Side-chain swaps in a minibinder against a HIT domain-containing protein

The starting design was an 83-residue minibinder that laid its second and third helices and its tail against the target, a HIT domain-containing protein.

Target sequence: MQAMRTLDFLDGTTFTVSRDTCRGCFMNDHDHELPPILVPVLDDGIITVRQDAEWAVPGFMIVGIRPHLGSIGQMPLDLAHRLTTVMHVLRQAMDEFPDICAVQTYQEEKLDRPHYHTWMLPLWKSTMDRHTINPRIYESSIARYLELFEFPHHREAIHDCAARIQDFLRGSDLLRRQGFLPRTPPVASRPGSHHLGGEPIPCV

Starting design: SDDAAVEELRRIVDDAVPELRRLGAERNVRGIRKHKWRTQAIAERYLERFKRNGDPDAAQRGLEIEDELISVAGKLRFKQRDS

The two are predicted to dock like this:
């Protein structure tokens, strides 16, 4: 009997896969089967930027890569430079949101077959003030912060943030000159991009 | 007074924690999420009642109770997250 596990996604969607399945590889190989909000807002065929798959924080972007490389040190140097360019412009995109007071950048290498990815997690001031929380990556406060957000209530904010970030990236002369091609449809046109029952956190 | 309602919310959240921990021991991430969402929806109705009643002490105590639920659920799910 094959050992199995569940890949769980922010909207409650699940997939049953073998225990050895790499989540990063799975997502890269199954784009059209994932929740529509997880289609990358930037994708040049190697580098992807997309909403985090597990946590419903609006604007929480994962900068990842399609090939299974475990660390920045395993990348061709040109790819590492392009990742830095993407993170630079993505951080500027987050400056378009006055309520984002900081962005937590976190890169973890799992001990067993890591697949490179980096968090860019916005800290929403209004949410932190309401709950009197200052999240830190290596403290339980980060888990509490992530859990404050619920997809049913934040669906519209997640879609709005993703759309605005995508528009900013598409408008970047730097990314255009560096050959980053928009390969994904506008977030606003994706199936299931709107749900009337949700109460969004304002992104403005 | 809202003291009784705060105590009822305390019991509701305290009752939810063992189930969340059982689901965590089973590595049932979807179950954790669903149980937390349901319990939090109840907590939010109490918080709205306290706000409507103009009782800032009950509102603050209720938020602290909700935050305990959030902390437990978050630790369980974060511990089990996949890369």
């Amino acid at each position: 009997m094959q050992a199995m596990r569940t890949l769980d996604f922010l909207d409650g969607t699940t997939f049953t896969v073998s225990r050895d399945t790499c989540r990063g590889c799975f997502m890269n190989d199954h784009d059209h089967e994932l929740p529509p909000i997880l289609v990358p807002v930037l994708d040049d065929g190697i580098i992807t930027v997309r909403q985090d798959a597990e946590w419903a924080v609006p604007g929480f972007m994962i900068v990842g890569i399609r090939p299974h490389l475990g660390s920045i040190g395993q990348m061709p140097l040109d790819l590492a430079h392009r990742l830095t360019t993407v993170m630079h412009v993505l951080r500027q995109a987050m400056d378009e949101f006055p309520d984002i007071c900081a962005v937590q950048t976190y890169q973890e290498e799992k001990l067993d077959r890591p697949h490179y990815h980096t968090w860019m997690l916005p800290l929403w001031k209004s949410t932190m003030d309401r709950h009197t929380i200052n999240p830190r990556i290596y403290e339980s406060s980060i888990a509490r912060y992530l859990e404050l957000f619920e997809f049913p209530h934040h669906r519209e904010a997640i879609h709005d943030c993703a759309a605005r970030i995508q528009d900013f990236l598409r408008g970047s002369d730097l990314l255009r000159r560096q050959g980053f091609l928009p390969r994904t449809p506008p977030v606003a046109s994706r199936p299931g991009s709107h749900h009337l029952g949700g109460e969004p956190i304002p992104c403005v | 007074s809202d003291d009784a309602a705060v105590e009822e919310l305390r019991r509701i959240v305290d009752d939810a924690v063992p189930e969340l921990r059982r689901l965590g021991a089973e590595r049932n991430v979807r179950g954790i999420r669903k149980h937390k969402w349901r319990t939090q929806a109840i907590a939010e109705r109490y918080l709205e009642r306290f706000k409507r009643n103009g009782d800032p002490d009950a509102a603050q105590r209720g938020l602290e109770i909700e935050d305990e639920l959030i902390s437990v659920a978050g630790k369980l799910r974060f511990k089990q997250r996949d890369s």

The binder's helix 2 faced target D8, E147 and E150. Helix 3 ran along the target helix bearing R144 and reached target W55, while the tail, residues 81 to 83, lay among mixed charges. All structures and binding outcomes here were estimated by computation, and none was measured.

1. The opening swap, K36E in helix 2, sent computed binding sharply down. The lysine had formed salt bridges with target E147 and E150 and a hydrogen bond to the E147 backbone. The variant could not be placed reliably, probably because those acids repelled the glutamate.

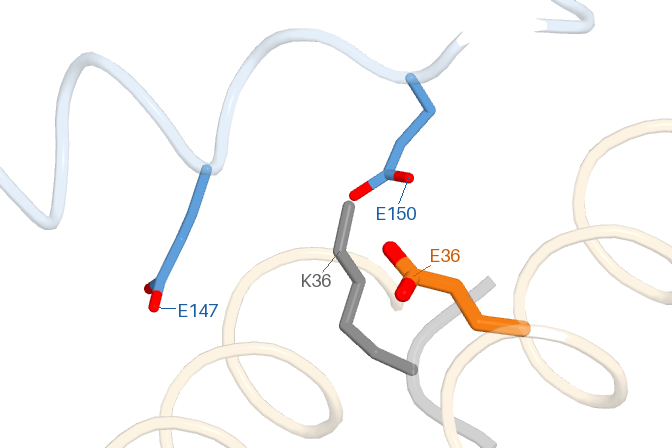
K36E beside target E147 and E150, with the old side chain gray, the new one orange and target residues blue. In every panel, a dashed line is a polar contact in that particular model; some don't hold up in repeat predictions, and the text doesn't count them.

2. D82W, in the tail, was predicted to bind more weakly than the start. The aspartate had paired with target R5 and R23, whereas tryptophan rested against target Y106, E108 and W119. That packing apparently did not repay the lost charge pairs.

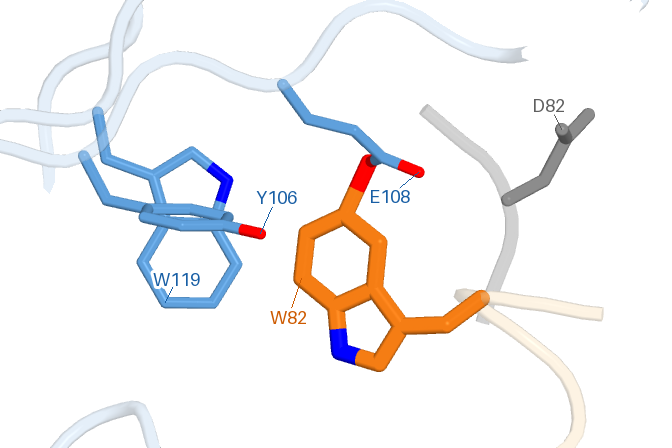
D82W with target Y106, E108 and W119, the old binder laid onto the new pose.

3. W37Q, in helix 2, brought a large predicted gain and became the current lead. Tryptophan had leaned on target E150 and P152, while glutamine only grazed E150. A smaller polar group may suit this acidic loop, though the contacts did not readily explain so large a gain.

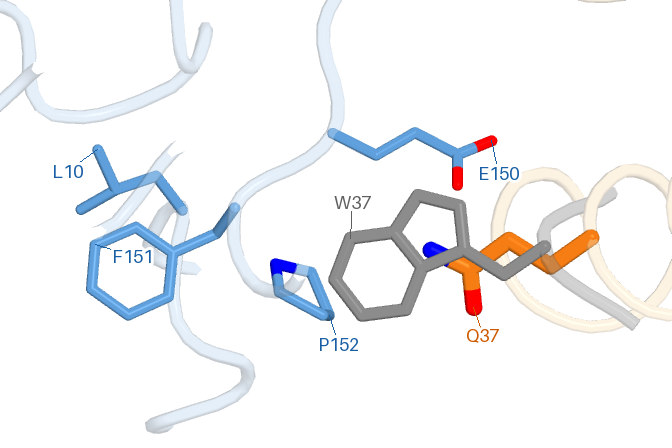
W37Q near target E150, F151 and P152.

4. With R81V added to the current lead, predicted binding was greatly reduced. Valine kept this tail position's contact with target W55 and its backbone hydrogen bond to target K110, but could not replace the salt bridge to target E108. The positive charge therefore seemed to matter.

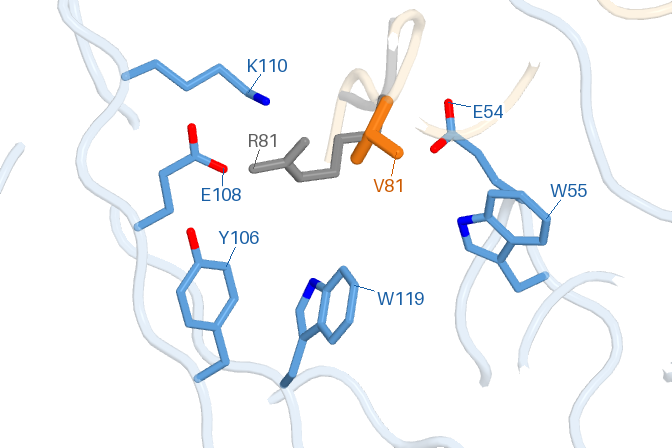
R81V among target E54, W55, E108 and K110.

5. The tail swaps R81D and S83R together gave a predicted loss. D81 gave up the bridge to target E108 and sat near the like charge of target E54. R83 lay against target K110 and H117, without serine's hydrogen bonds to target D52 and E54. Either swap could have been responsible.

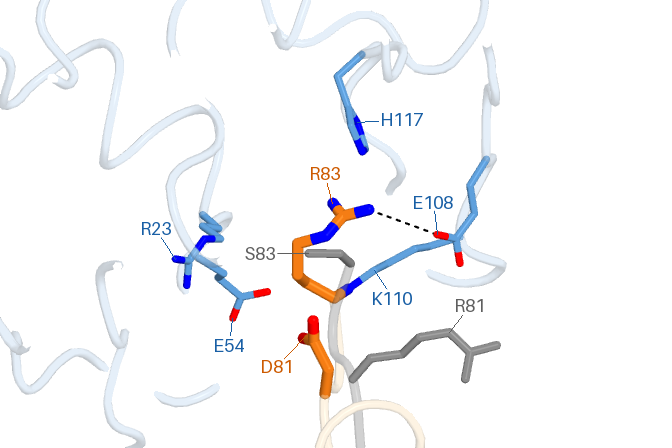
R81D and S83R with target E54, E108, K110 and H117, the old binder laid onto the new pose.

6. Computed binding fell steeply with A73K in helix 3. Alanine had fitted against target E147, and no dependable pose emerged for lysine. A positive charge beside an acid looks attractive, but there may have been too little room for a long side chain.

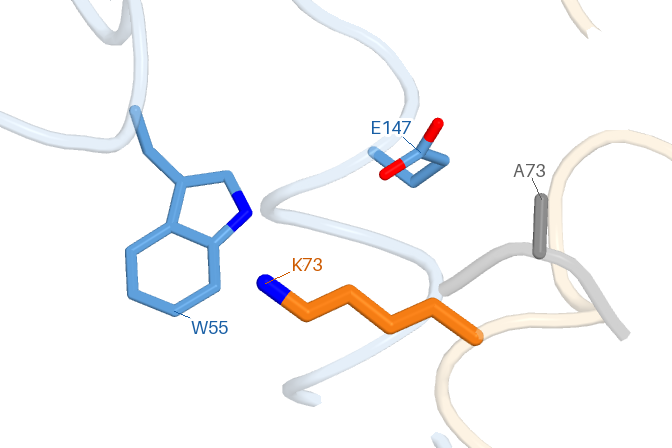
A73K near target W55 and E147, the variant laid onto the earlier design's pose.

7. Combining R81H and D82H produced a large predicted loss. H81 hydrogen-bonded to target E54 and H82 to target E108, but the tail's salt bridges to target E108, R5 and R23 were gone. Histidine, being mostly uncharged, was probably a poor stand-in for this charged pair.

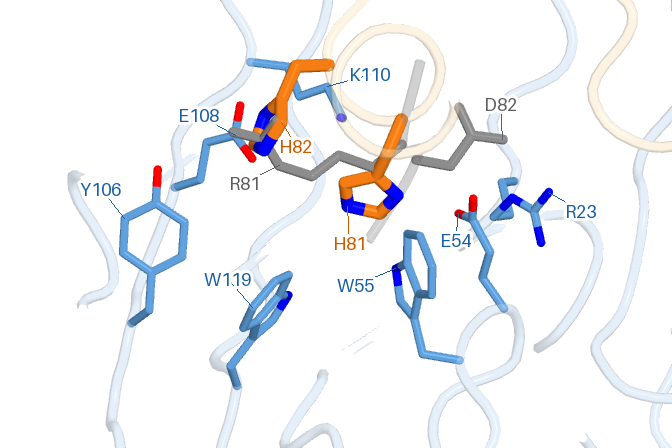
R81H and D82H among target R23, E54, E108 and K110.

8. G74R, in helix 3, was predicted to bind far more weakly. Glycine had just skimmed target A143 and E147, and the arginine variant had no trustworthy placement. The likely reason was crowding where the binder and target helices approached each other.

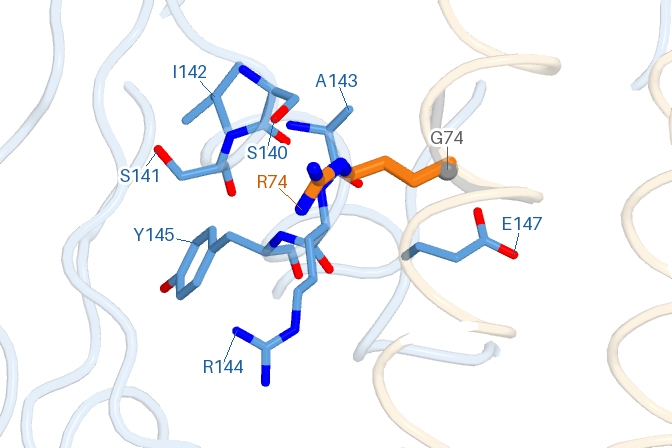
G74R near target A143, R144 and E147, the variant laid onto the earlier design's pose.

9. F78Y with S83W left predicted binding about the same, and neither was kept. In helix 3, tyrosine retained phenylalanine's contacts with target W119, I142, A143 and L146 but lost target W55. At the tail's tip, tryptophan traded serine's side-chain hydrogen bonds for packing against target R23, G24, I62, H115 and H117. The swaps may each have been neutral, or may have offset one another.

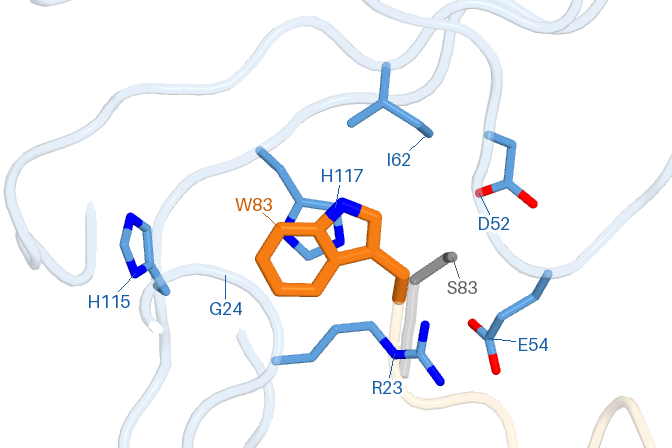
S83W among target R23, G24, I62, H115 and H117.

10. Computed binding went far down with V29W and Q40L, both in helix 2. W29 pressed on target D8, which valine had only brushed, and binder R33 lost its salt bridge to that residue. L40, like the glutamine before it, hardly reached target E150. The bulky ring may have displaced R33, but this round did not separate the swaps.

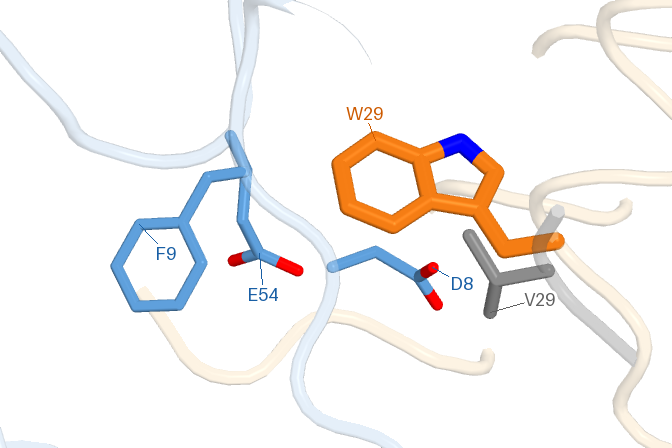
V29W near target D8, F9 and E54.

11. R77V and Q80L, late in helix 3, improved predicted binding, and both joined W37Q in the current lead. Valine stayed against target W55 but gave up arginine's salt bridge to target E147 and hydrogen bond to the backbone of target E54. Binder R33 left target D8 and took over those interactions, perhaps because valine made room. L80 had no lasting target contact, where glutamine had grazed E54. Neither swap was tested alone.

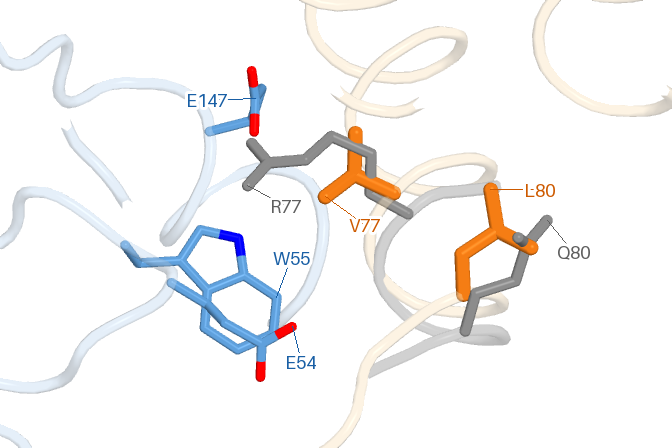
R77V and Q80L with target E54, W55 and E147.

12. A large predicted loss followed V29W with R33K in helix 2. Lysine kept the salt bridge to target E147 but lacked arginine's hydrogen bond to the backbone of target E54, while W29 spread from target D8 onto E54. Both rounds containing V29W fared badly, which cast suspicion on its bulk without isolating it.

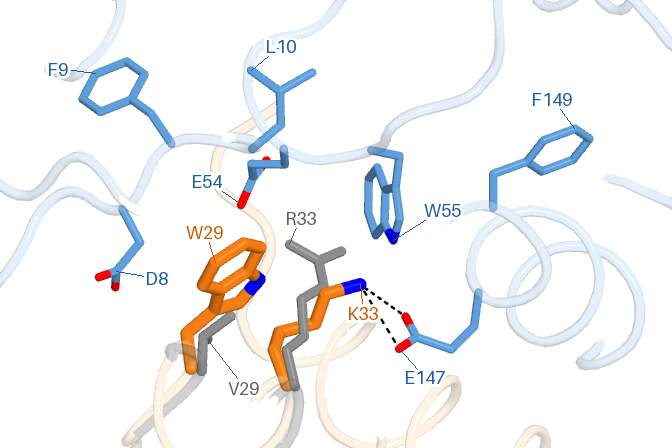
V29W and R33K near target D8, E54 and E147.

13. Q40R, in helix 2, was predicted to bind much more tightly and was carried into the current lead. Glutamine had scarcely met target E150. Arginine formed a salt bridge with it, lay against both E150 and target L148, and hydrogen-bonded to the L148 backbone. Helix 3 also gained packing against target R130, H131 and R144. Arginine's reach and charge apparently outweighed any repulsion from nearby R130.

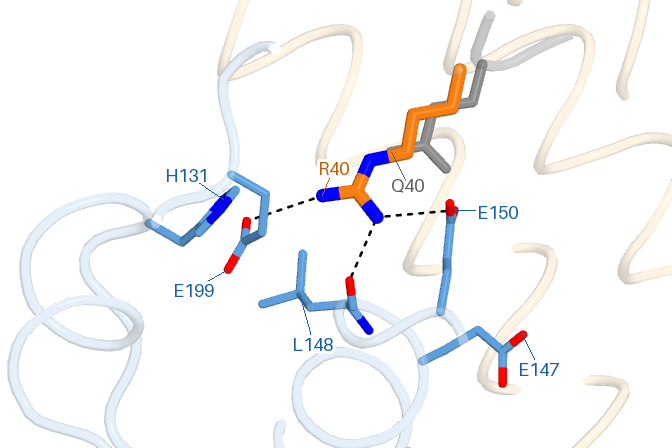
Q40R with target H131, E147, L148 and E150.

14. Predicted binding dropped heavily with F78R. Phenylalanine had nestled among target W55, I142, A143 and L146. Arginine kept only A143 from that group and paired with target E147, and the binder shifted. The new salt bridge seemed a poor exchange for covering a hydrophobic patch.

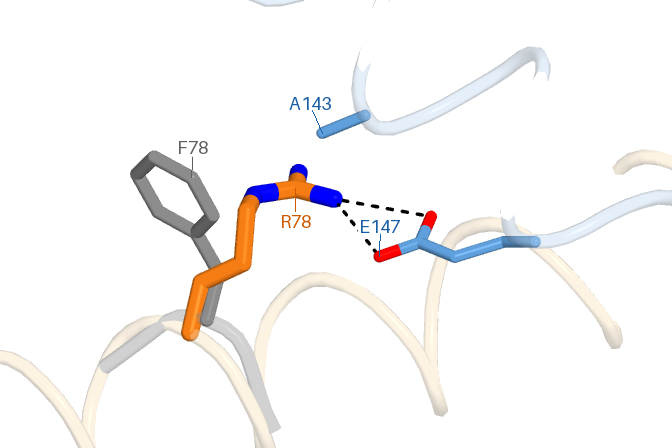
F78R with target A143 and E147, the old binder laid onto the new pose.

15. E48D made little difference to computed binding, so the current lead stood. Neither acid at this helix 2 position held a steady contact with the target, which probably explained why shortening the side chain was tolerated.

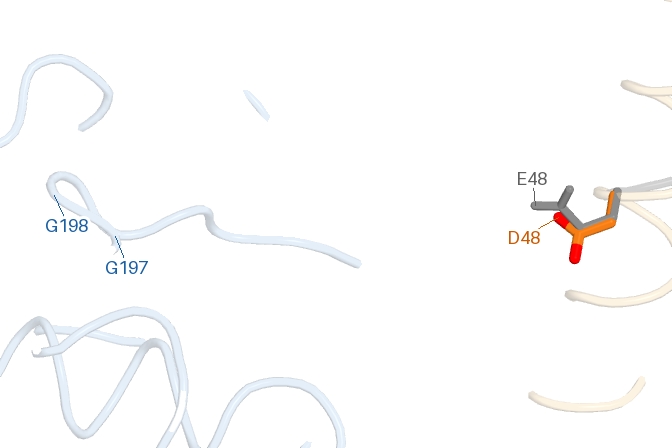
E48D with target G197 and G198.

16. E44Q together with F78R greatly reduced predicted binding. In helix 2, glutamine exchanged glutamate's salt bridge to target R130 for a hydrogen bond and packing with target H153. R78 again left most of the hydrophobic patch for target E147, and the pose moved. Since F78R alone had already caused a large predicted loss, the effect of E44Q remained unclear.

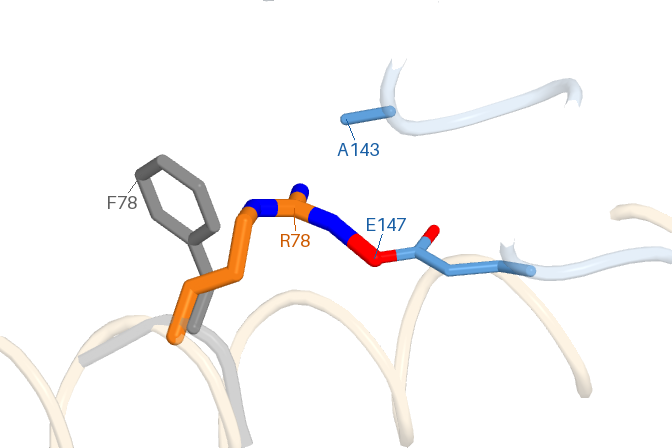
F78R beside target A143 and E147, with the old binder overlaid on the new pose.

The best design overall came from round 13 and carried W37Q, Q40R, R77V and Q80L. It was predicted to bind far more tightly than the start, with a confidently modelled interface.

Final design: SDDAAVEELRRIVDDAVPELRRLGAERNVRGIRKHKQRTRAIAERYLERFKRNGDPDAAQRGLEIEDELISVAGKLVFKLRDS

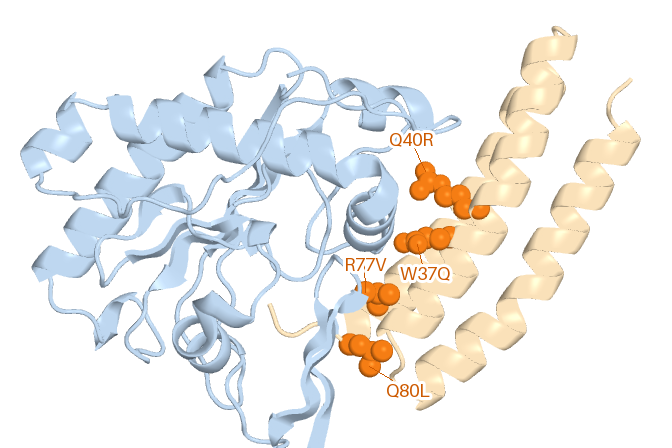
The whole final complex, with the target pale blue, the binder pale orange and side chains that differ from the start as orange spheres.

The predictions favored a binder whose helix 2 offered long, positive side chains, R33, K36 and R40, to target E147 and E150, with glutamine rather than tryptophan at 37. On helix 3 they favored an aromatic ring at 78 for the patch formed by target W55, I142, A143 and L146, small residues at binder positions 73 and 74, and V77 with L80 as a pair. In the tail they favored matched charges, with R81 facing target E108 and D82 facing target R5 and R23. They argued against an acid at binder position 36, long side chains at 73 or 74, arginine at 78, removing the tail's charges and, less certainly, tryptophan at 29.